Interviewer: What is the target?

Designer: A bacterial SinR family protein, or possibly one domain of it.

Interviewer: And the site?

Designer: A surface of helices, strands and loops, where exposed aromatic rings lie among lysines, arginine and glutamates. Every structure and outcome here is a computer prediction, and none is a laboratory measurement.

Interviewer: The target sequence is: MKIYLVTYDYKGSSEKYSGLFEKLKKFKGWWHYLKNSWLIKTPKNADQIMSYIEDELDDDINLLIVEVGKDYQGWLSEKAWKWIHRNLDDD

The starting minibinder, 93 residues long, is: GKVTIYEKEYGLTIDIDFDNKTLNVTADGLEVEYLTDSAFNFDEEDNIGQISVLIRVKDKNGVWHVFNLSLDVEYDKKTDTYDIEVRVFKDDQ

Predicted starting complex, target first:
């Protein structure tokens, strides 16, 4: 299992990206404590993740997928950190 | 277990049924539409998780406003209690 940061910016309403959000919530694990950023847990690589979600994207959104390594830090709530430590530290 | 949360910034009432994994949102008689399913993501070993749903609410002027609701949940088996924090991301211009 790998952990990926999925981060994006879009123009207009998030309503038209509801299909994207549905797909992100289909992964084995998901984390959404930042407005436009998710962590997802999957055995897939970045190309496979993109192939899964690309039909939900259009010219009004920019989106990046990056595999998360072990060198991370942040300023987050206790519950947000519990997920990160469980899923990234247990590798 | 069942929990009701009163979200004060936007006047939302959130009813959660953890046994049936259902979530219902009301906004003081305003129209509410669900744009996604309410996804429950729980780690049963540690009894923590997140609930997420995208909704839109129609204000008194007939204008729709989109909200991403994220609920951070921790369940204490010893006391049979839920500690829930609600985060609301409203669409901005």
């Amino acid at each position: 299992m790998k952990i990926y940061l999925v981060t994006y910016d879009y123009k207009g309403s998030s309503e038209k990206y509801s299909g994207l959000f549905e797909k992100l919530k289909k992964f084995k694990g998901w984390w959404h404590y930042l407005k436009n950023s998710w962590l997802i847990k999957t055995p897939k690589n970045a190309d496979q993740i993109m192939s899964y979600i690309e039909d939900e994207l259009d010219d009004d959104i920019n989106l990046l997928i990056v595999e998360v390594g072990k060198d991370y830090q942040g300023w987050l709530s206790e519950k947000a950190w519990k997920w990160i430590h469980r899923n990234l530290d247990d590798d | 277990g069942k929990v009701t949360i009163y979200e004060k910034e936007y006047g939302l009432t959130i009813d959660i049924d953890f046994d049936n994994k259902t979530l219902n949102v009301t906004a003081d008689g305003l129209e509410v539409e669900y744009l996604t399913d309410s996804a429950f993501n729980f780690d049963e070993e540690d009894n923590i998780g997140q609930i997420s749903v995208l909704i839109r609410v129609k204000d008194k002027n007939g204008v729709w406003h989109v909200f991403n609701l994220s609920l951070d949940v921790e369940y204490d088996k010893k006391t049979d209690t839920y500690d829930i924090e609600v985060r609301v991301f409203k669409d901005d211009q």

The first step mutates binder Asp72 to Glu. This strand residue hydrogen-bonds to target Tyr33 and rests against Lys79. Is the mutation predicted to be deleterious to binding?

Designer: No, it is neutral. Glutamate keeps the charge and both partners, so the extra length seems to matter little. The starting sequence remains the working design.

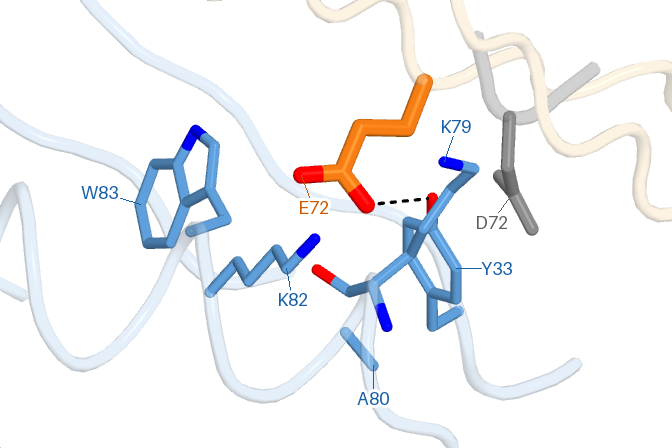
Asp72 to Glu near target Tyr33 and Lys79, with the old side chain gray, the new one orange and target residues blue. Each close-up shows one of several predicted models, with close polar atoms joined by dashes; the text counts only contacts that most of the models share.

Interviewer: Binder Ser38, in a loop, has no lasting contact with the target. Does Ser38 to Glu improve predicted binding?

Designer: No, it's roughly neutral. Glutamate finds no steady partner either, and we keep serine.

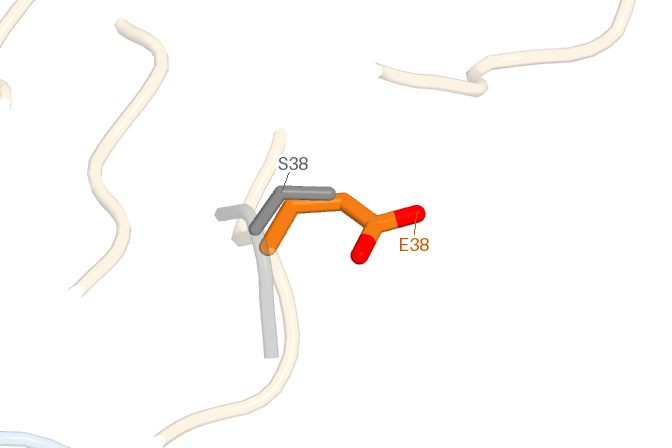
Ser38 to Glu, with no target residue near enough to draw.

Interviewer: Take binder Asp72 to Ser, again beside target Tyr33 and Lys79. Is this variant a weaker or stronger partner?

Designer: Stronger, the prediction suggests, and it becomes the working design. Serine keeps the Tyr33 hydrogen bond and the Lys79 contact. Binder Glu74 now also meets Lys79, and binder Glu85 hydrogen-bonds to target Ser77, though binder Asp43 loses its salt bridge to target Arg86. Since glutamate changed little, a small, uncharged side chain may let the neighboring acids settle closer.

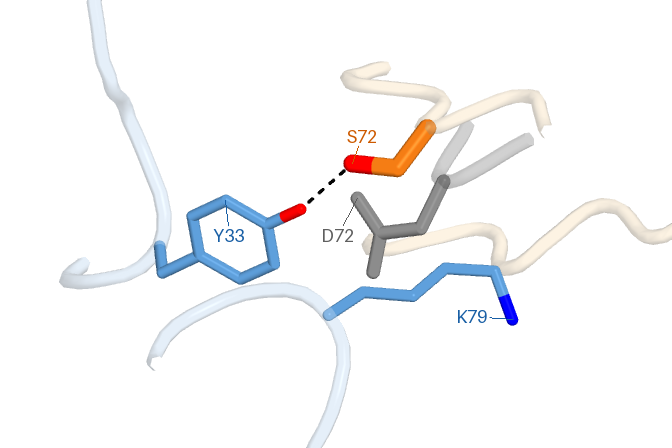
Asp72 to Ser beside target Tyr33 and Lys79.

Interviewer: Binder Arg87, on a strand, lies against target Tyr33 and hydrogen-bonds to the His32 backbone. Is Arg87 to Glu a predicted improvement or regression?

Designer: Neither; it performs on par. Glutamate loses that bond and only grazes Tyr33, so arginine's contacts look dispensable here. The mutation isn't adopted.

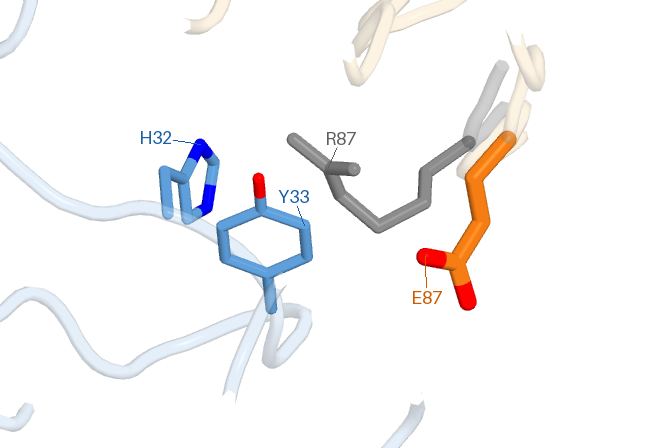
Arg87 to Glu beside target His32 and Tyr33.

Interviewer: Near the binder's C-terminus, Asp92 forms a salt bridge with target Lys35. Should I expect Asp92 to Tyr to leave binding intact, or change it?

Designer: Expect it to stay intact. Tyrosine just brushes Lys35, but a bridge on a flexible, wet chain end probably contributes little. We keep aspartate.

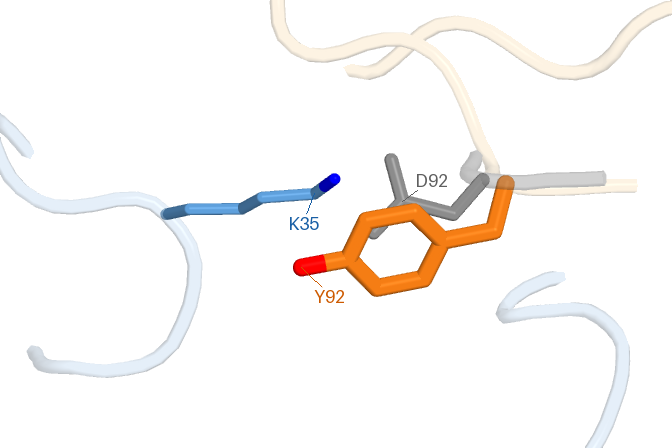
Asp92 to Tyr beside target Lys35.

Interviewer: Binder Ile48, on a strand, leans on target Arg86. Pick the word for predicted binding with Ile48 to Gln: stronger or weaker?

Designer: Neither; about equal. Glutamine makes only glancing contact with target Lys82 and Arg86, so close packing there seems unnecessary in this design. Isoleucine stays.

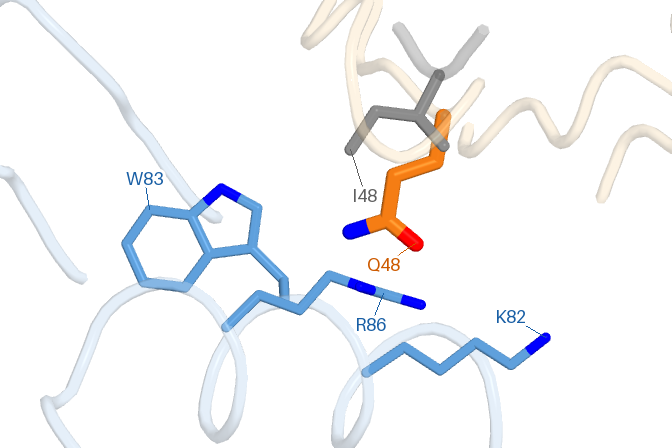
Ile48 to Gln near target Lys82, Trp83 and Arg86.

Interviewer: Now binder Ser52 to Ala, Ser70 to Arg and Asp91 to Tyr together. Ser52 touches target Trp30 and bonds through its backbone to Lys25. Ser70 hydrogen-bonds to the target's His32 backbone, and Asp91 to its Tyr10, Ser13 and Ser14. Is the combination predicted to be deleterious?

Designer: Yes, severely, and it is discarded. The binder can no longer be placed reliably, so there are no new contacts to read. Bulky replacements may disrupt the short polar contacts, but no single mutation can be blamed.

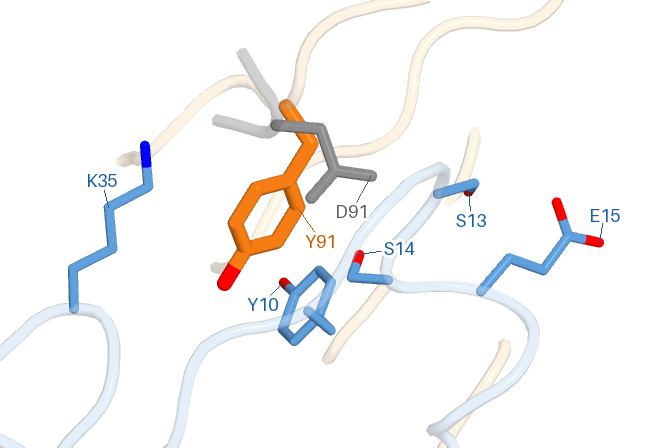
Asp91 to Tyr near target Tyr10, Ser13 and Ser14.

Interviewer: Next come binder Leu35 to Tyr, Gln50 to Met and Ser52 to Leu. Leu35 touches target Glu15, Gln50 lies against Trp30 and hydrogen-bonds to its backbone, and Ser52 meets Lys25 and Trp30. Do these improve predicted binding?

Designer: No, they make it worse and are dropped. The binder's position is again uncertain. Methionine cannot replace glutamine's hydrogen bonding, and leucine might crowd Trp30, but the effects can't be separated.

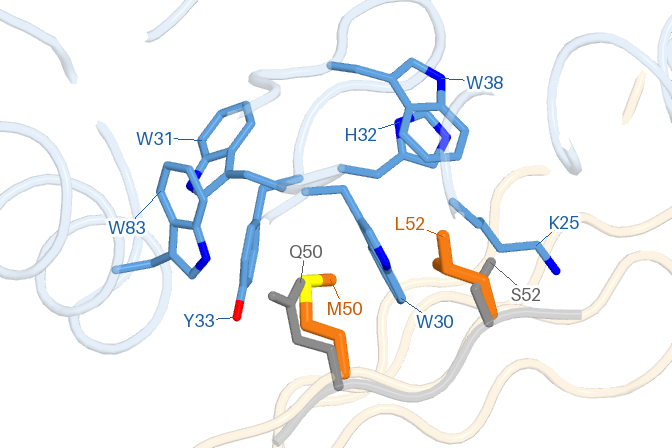
Ser52 to Leu and Gln50 to Met near target Lys25, Trp30 and Tyr33.

Interviewer: Binder Leu54 reaches from a strand to Ser18 and Phe21 on a target helix. Does Leu54 to Val make a weaker or stronger partner?

Designer: Weaker, by the prediction. Valine hardly reaches Phe21 and loses Ser18. It is just as nonpolar in character but a carbon shorter, so length probably matters for covering that ring. Leucine stays.

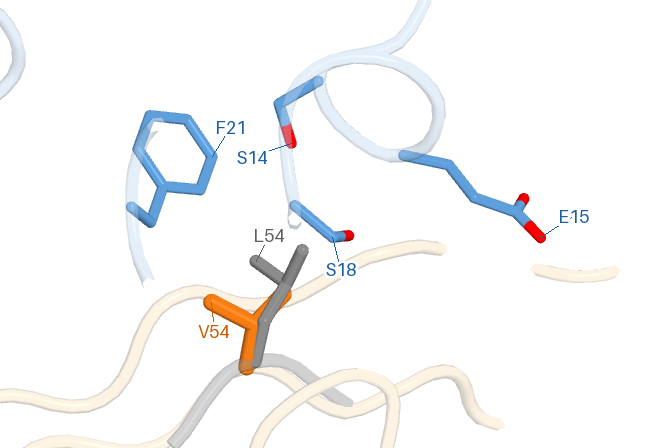
Leu54 to Val beside target Ser18 and Phe21.

Interviewer: Binder Thr36, in a loop, nestles against target Ser18 and Glu22 and hydrogen-bonds to Lys25. Is Thr36 to Phe an improvement or a regression?

Designer: A predicted regression, so we keep threonine. The ring touches Glu22 and Lys25 but has no hydroxyl to bond with, and neighboring binder Asp37 loses its backbone hydrogen bonds to them. The bulk likely pushes the loop off the helix.

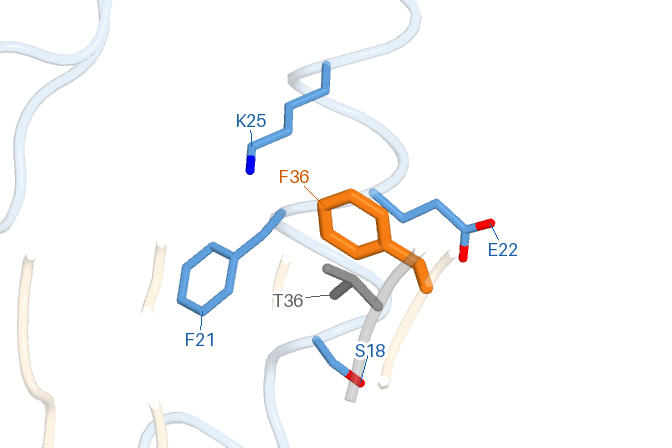
Thr36 to Phe near target Ser18, Glu22 and Lys25.

Interviewer: Consider binder Asp37 to His, Ala39 to Gly and Asn41 to Ser together. Asp37 makes those backbone bonds, with its charge close to target Glu22. On the following strand, Ala39 touches target Lys25, while Asn41 meets Trp30 and hydrogen-bonds to the Lys28 backbone. Should I expect binding to hold or change?

Designer: Expect a change for the better; all three enter the working design. His37 retains the backbone bonds, and adds a hydrogen bond and packing with Glu22. Gly39 makes only faint contact, Ser41 stays against Trp30, and binder Ile48 now reaches target Trp83. Relief of acid-to-acid repulsion is a plausible reason, though the credit belongs to the set.

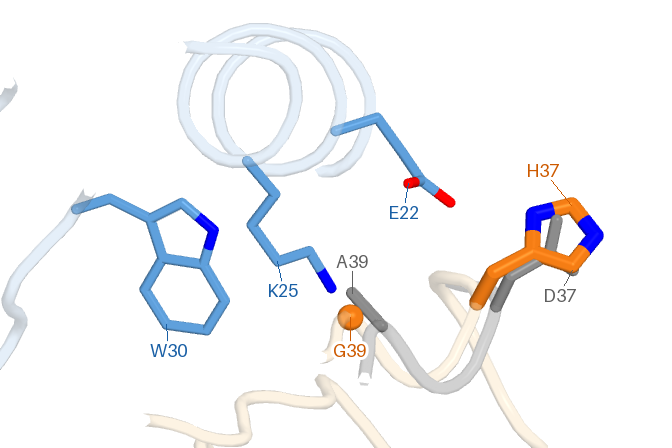
Asp37 to His and Ala39 to Gly near target Glu22, Lys25 and Trp30.

Interviewer: Binder Asp83, on a strand, forms a salt bridge with target Lys79. Which word fits predicted binding with Asp83 to Asn: stronger or weaker?

Designer: Weaker, and it isn't kept. Asparagine has nearly the same shape but no charge, and scarcely meets Lys79. Binder Glu85 also loses contact with that lysine. This points to the charge as the useful feature.

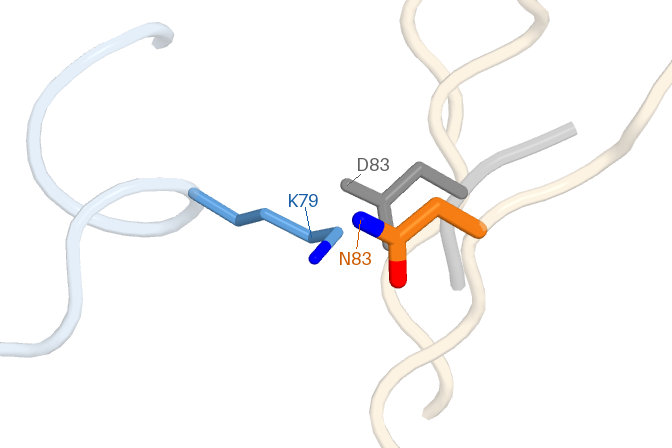
Asp83 to Asn beside target Lys79.

Interviewer: And binder Asp83 to Ile, at that same bridge to target Lys79? Is it predicted to be deleterious?

Designer: Yes, deleterious. Isoleucine only skims the lysine, and binder Glu85 loses target Ser77 and Lys79. With polar and nonpolar replacements both falling short, the missing charge is the likeliest cause. Aspartate stays.

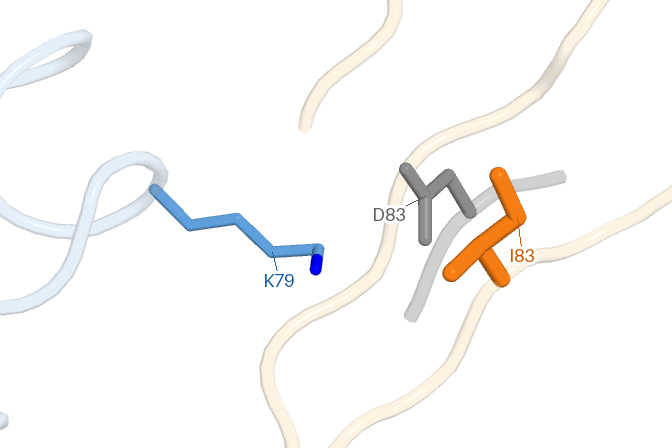
Asp83 to Ile beside target Lys79.

Interviewer: Binder Ser41 rests on target Trp30. Does Ser41 to Gln improve predicted binding?

Designer: No, it's roughly neutral. Glutamine adds contact with target Gly29 and a hydrogen bond to the Trp30 backbone, while binder Ile48 loses target Trp83. The changes may offset each other, and we keep serine.

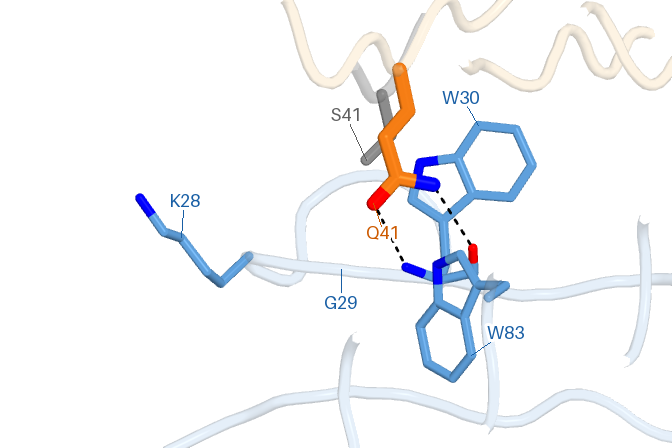
Ser41 to Gln near target Gly29, Trp30 and Trp83.

Interviewer: Now binder Asp46 to Ala, Ile48 to Lys and Arg87 to Lys. Asp46, in a loop, forms a salt bridge with target Arg86, and Ile48 fits among Lys82, Trp83 and Arg86. Arg87 hydrogen-bonds to the target's backbone at His32 and Tyr33. Weaker or stronger partner?

Designer: Much weaker in the prediction, with no dependable binding arrangement, so it is rejected. Removing an acid and adding a lysine beside target Lys82 and Arg86 could create repulsion, although none of these mutations is tested alone.

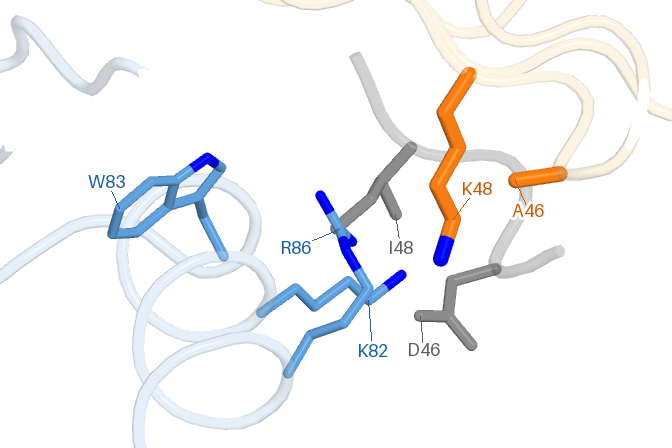
Ile48 to Lys and Asp46 to Ala near target Lys82, Trp83 and Arg86.

Interviewer: Binder Asn68, on a strand, only lightly touches target Phe21 and His32. Is Asn68 to Asp an improvement or a regression?

Designer: A large predicted improvement, and it joins the working design. Aspartate hydrogen-bonds to His32, and a carboxylate is probably a better acceptor for that ring than the amide is. Target Arg86 trades binder Asp46 for Asp43 and Asn47, and binder Leu54 gains target Ser14, so a wider adjustment may contribute.

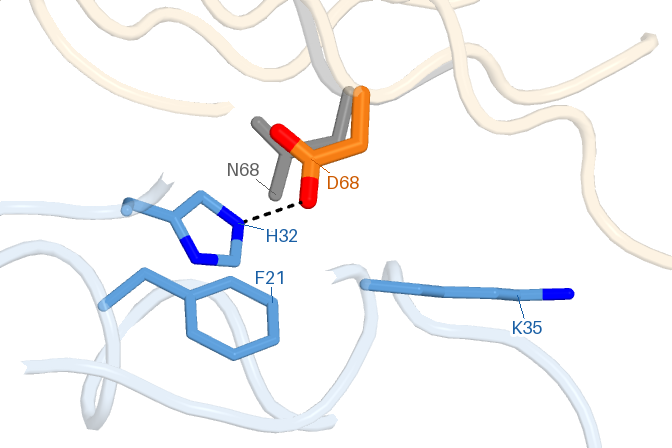
Asn68 to Asp near target Phe21, His32 and Lys35.

Interviewer: Binder Ser41 to Asn restores the starting residue where serine touches target Trp30. Should I expect binding to stay intact, or change?

Designer: Expect a change for the worse, so serine remains. Asparagine hydrogen-bonds to the Trp30 backbone, but the binder loses its Asn47 bond to target Arg86, and its contacts from Ile48 to Trp83 and Leu54 to Ser14. Glutamine makes the same backbone bond and loses Trp83 without a penalty, albeit before Asp68 arrives, so the contacts don't fully explain this.

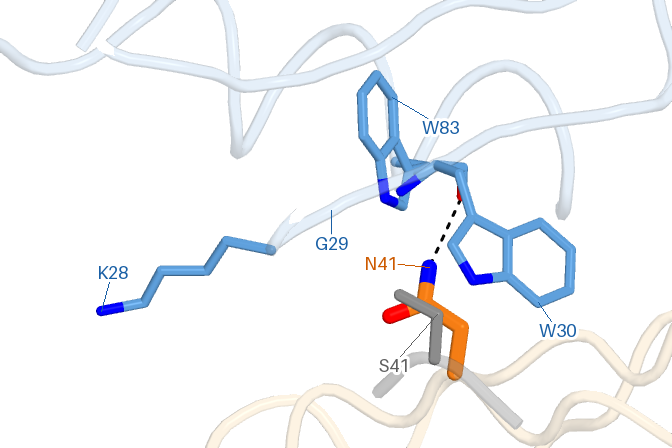
Ser41 to Asn near target Lys28, Gly29 and Trp30.

Interviewer: Take binder Phe40 to Tyr, Ile48 to Met and Asp83 to Glu. Phe40, on a strand, grazes target Trp30, Ile48 sits against Lys82 and Trp83, and Asp83 pairs with Lys79. Is predicted binding stronger or weaker?

Designer: Far weaker, and the set is dropped. Tyr40 still grazes Trp30, Glu83 keeps the salt bridge, and Met48 holds Lys82 but loses Trp83. Binder Asn47 also loses target Arg86. These modest shifts don't account for so large a decline or single out a cause.

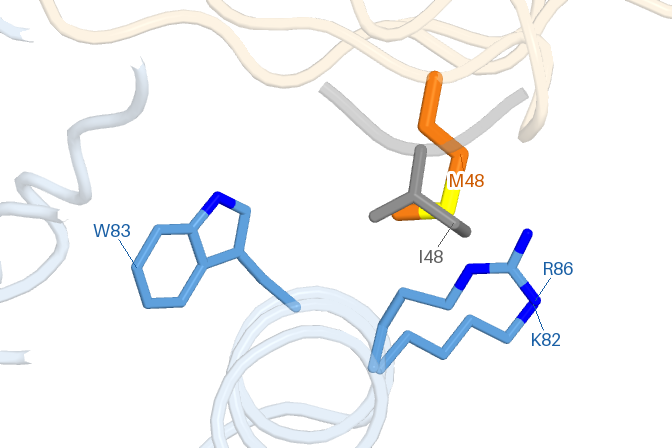
Ile48 to Met near target Lys82, Trp83 and Arg86.

Interviewer: Binder Thr36 still touches target Ser18 and Glu22 and hydrogen-bonds to Lys25. Is Thr36 to Lys predicted to be deleterious?

Designer: Yes, severely, and no trustworthy placement of the binder emerges. Lysine might repel target Lys25. Since phenylalanine also does worse, the simpler inference is that this spot needs something small that can accept a hydrogen bond. Threonine stays.

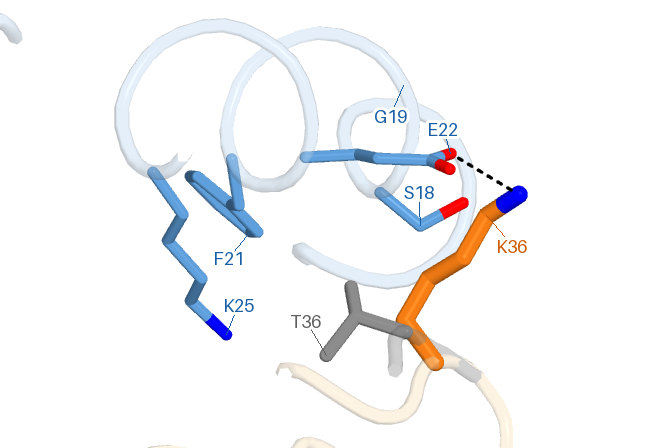
Thr36 to Lys near target Ser18, Glu22 and Lys25.

Interviewer: Which design comes out best overall?

Designer: The one carrying Asp37 to His, Ala39 to Gly, Asn41 to Ser, Asn68 to Asp and Asp72 to Ser. It is predicted to bind far better than the start, with a confidently modelled interface.

Its sequence is: GKVTIYEKEYGLTIDIDFDNKTLNVTADGLEVEYLTHSGFSFDEEDNIGQISVLIRVKDKNGVWHVFDLSLSVEYDKKTDTYDIEVRVFKDDQ

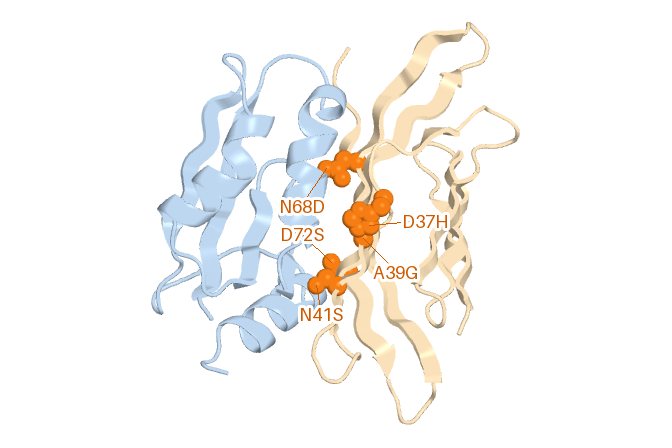
The final complex, with the target pale blue, the binder pale orange and the side chains that differ from the start as orange spheres.

Interviewer: So what does this target want from a binder?

Designer: The predictions favor acids in specific places: binder Asp68 hydrogen-bonding to target His32, and Asp83 pairing with Lys79. Beside that same lysine, binder position 72 does better with serine than with either acid.

Along the target helix bearing Phe21, Glu22 and Lys25, they favor the binder's small, polar Thr36 and a nonpolar residue with leucine's reach at 54. His37 and Gly39 are supported only as part of a set. Against target Trp30, serine at binder position 41 does better than asparagine.

Binder positions 38, 87 and 92 look tolerant of the changes tried. The predictions argue against bulk at 36, shortening 54 and neutralizing 83. Combined mutations also suggest caution with positive charge near target Lys82 and Arg86, and with disturbing the polar contacts of binder Gln50, Ser52, Ser70 and Asp91.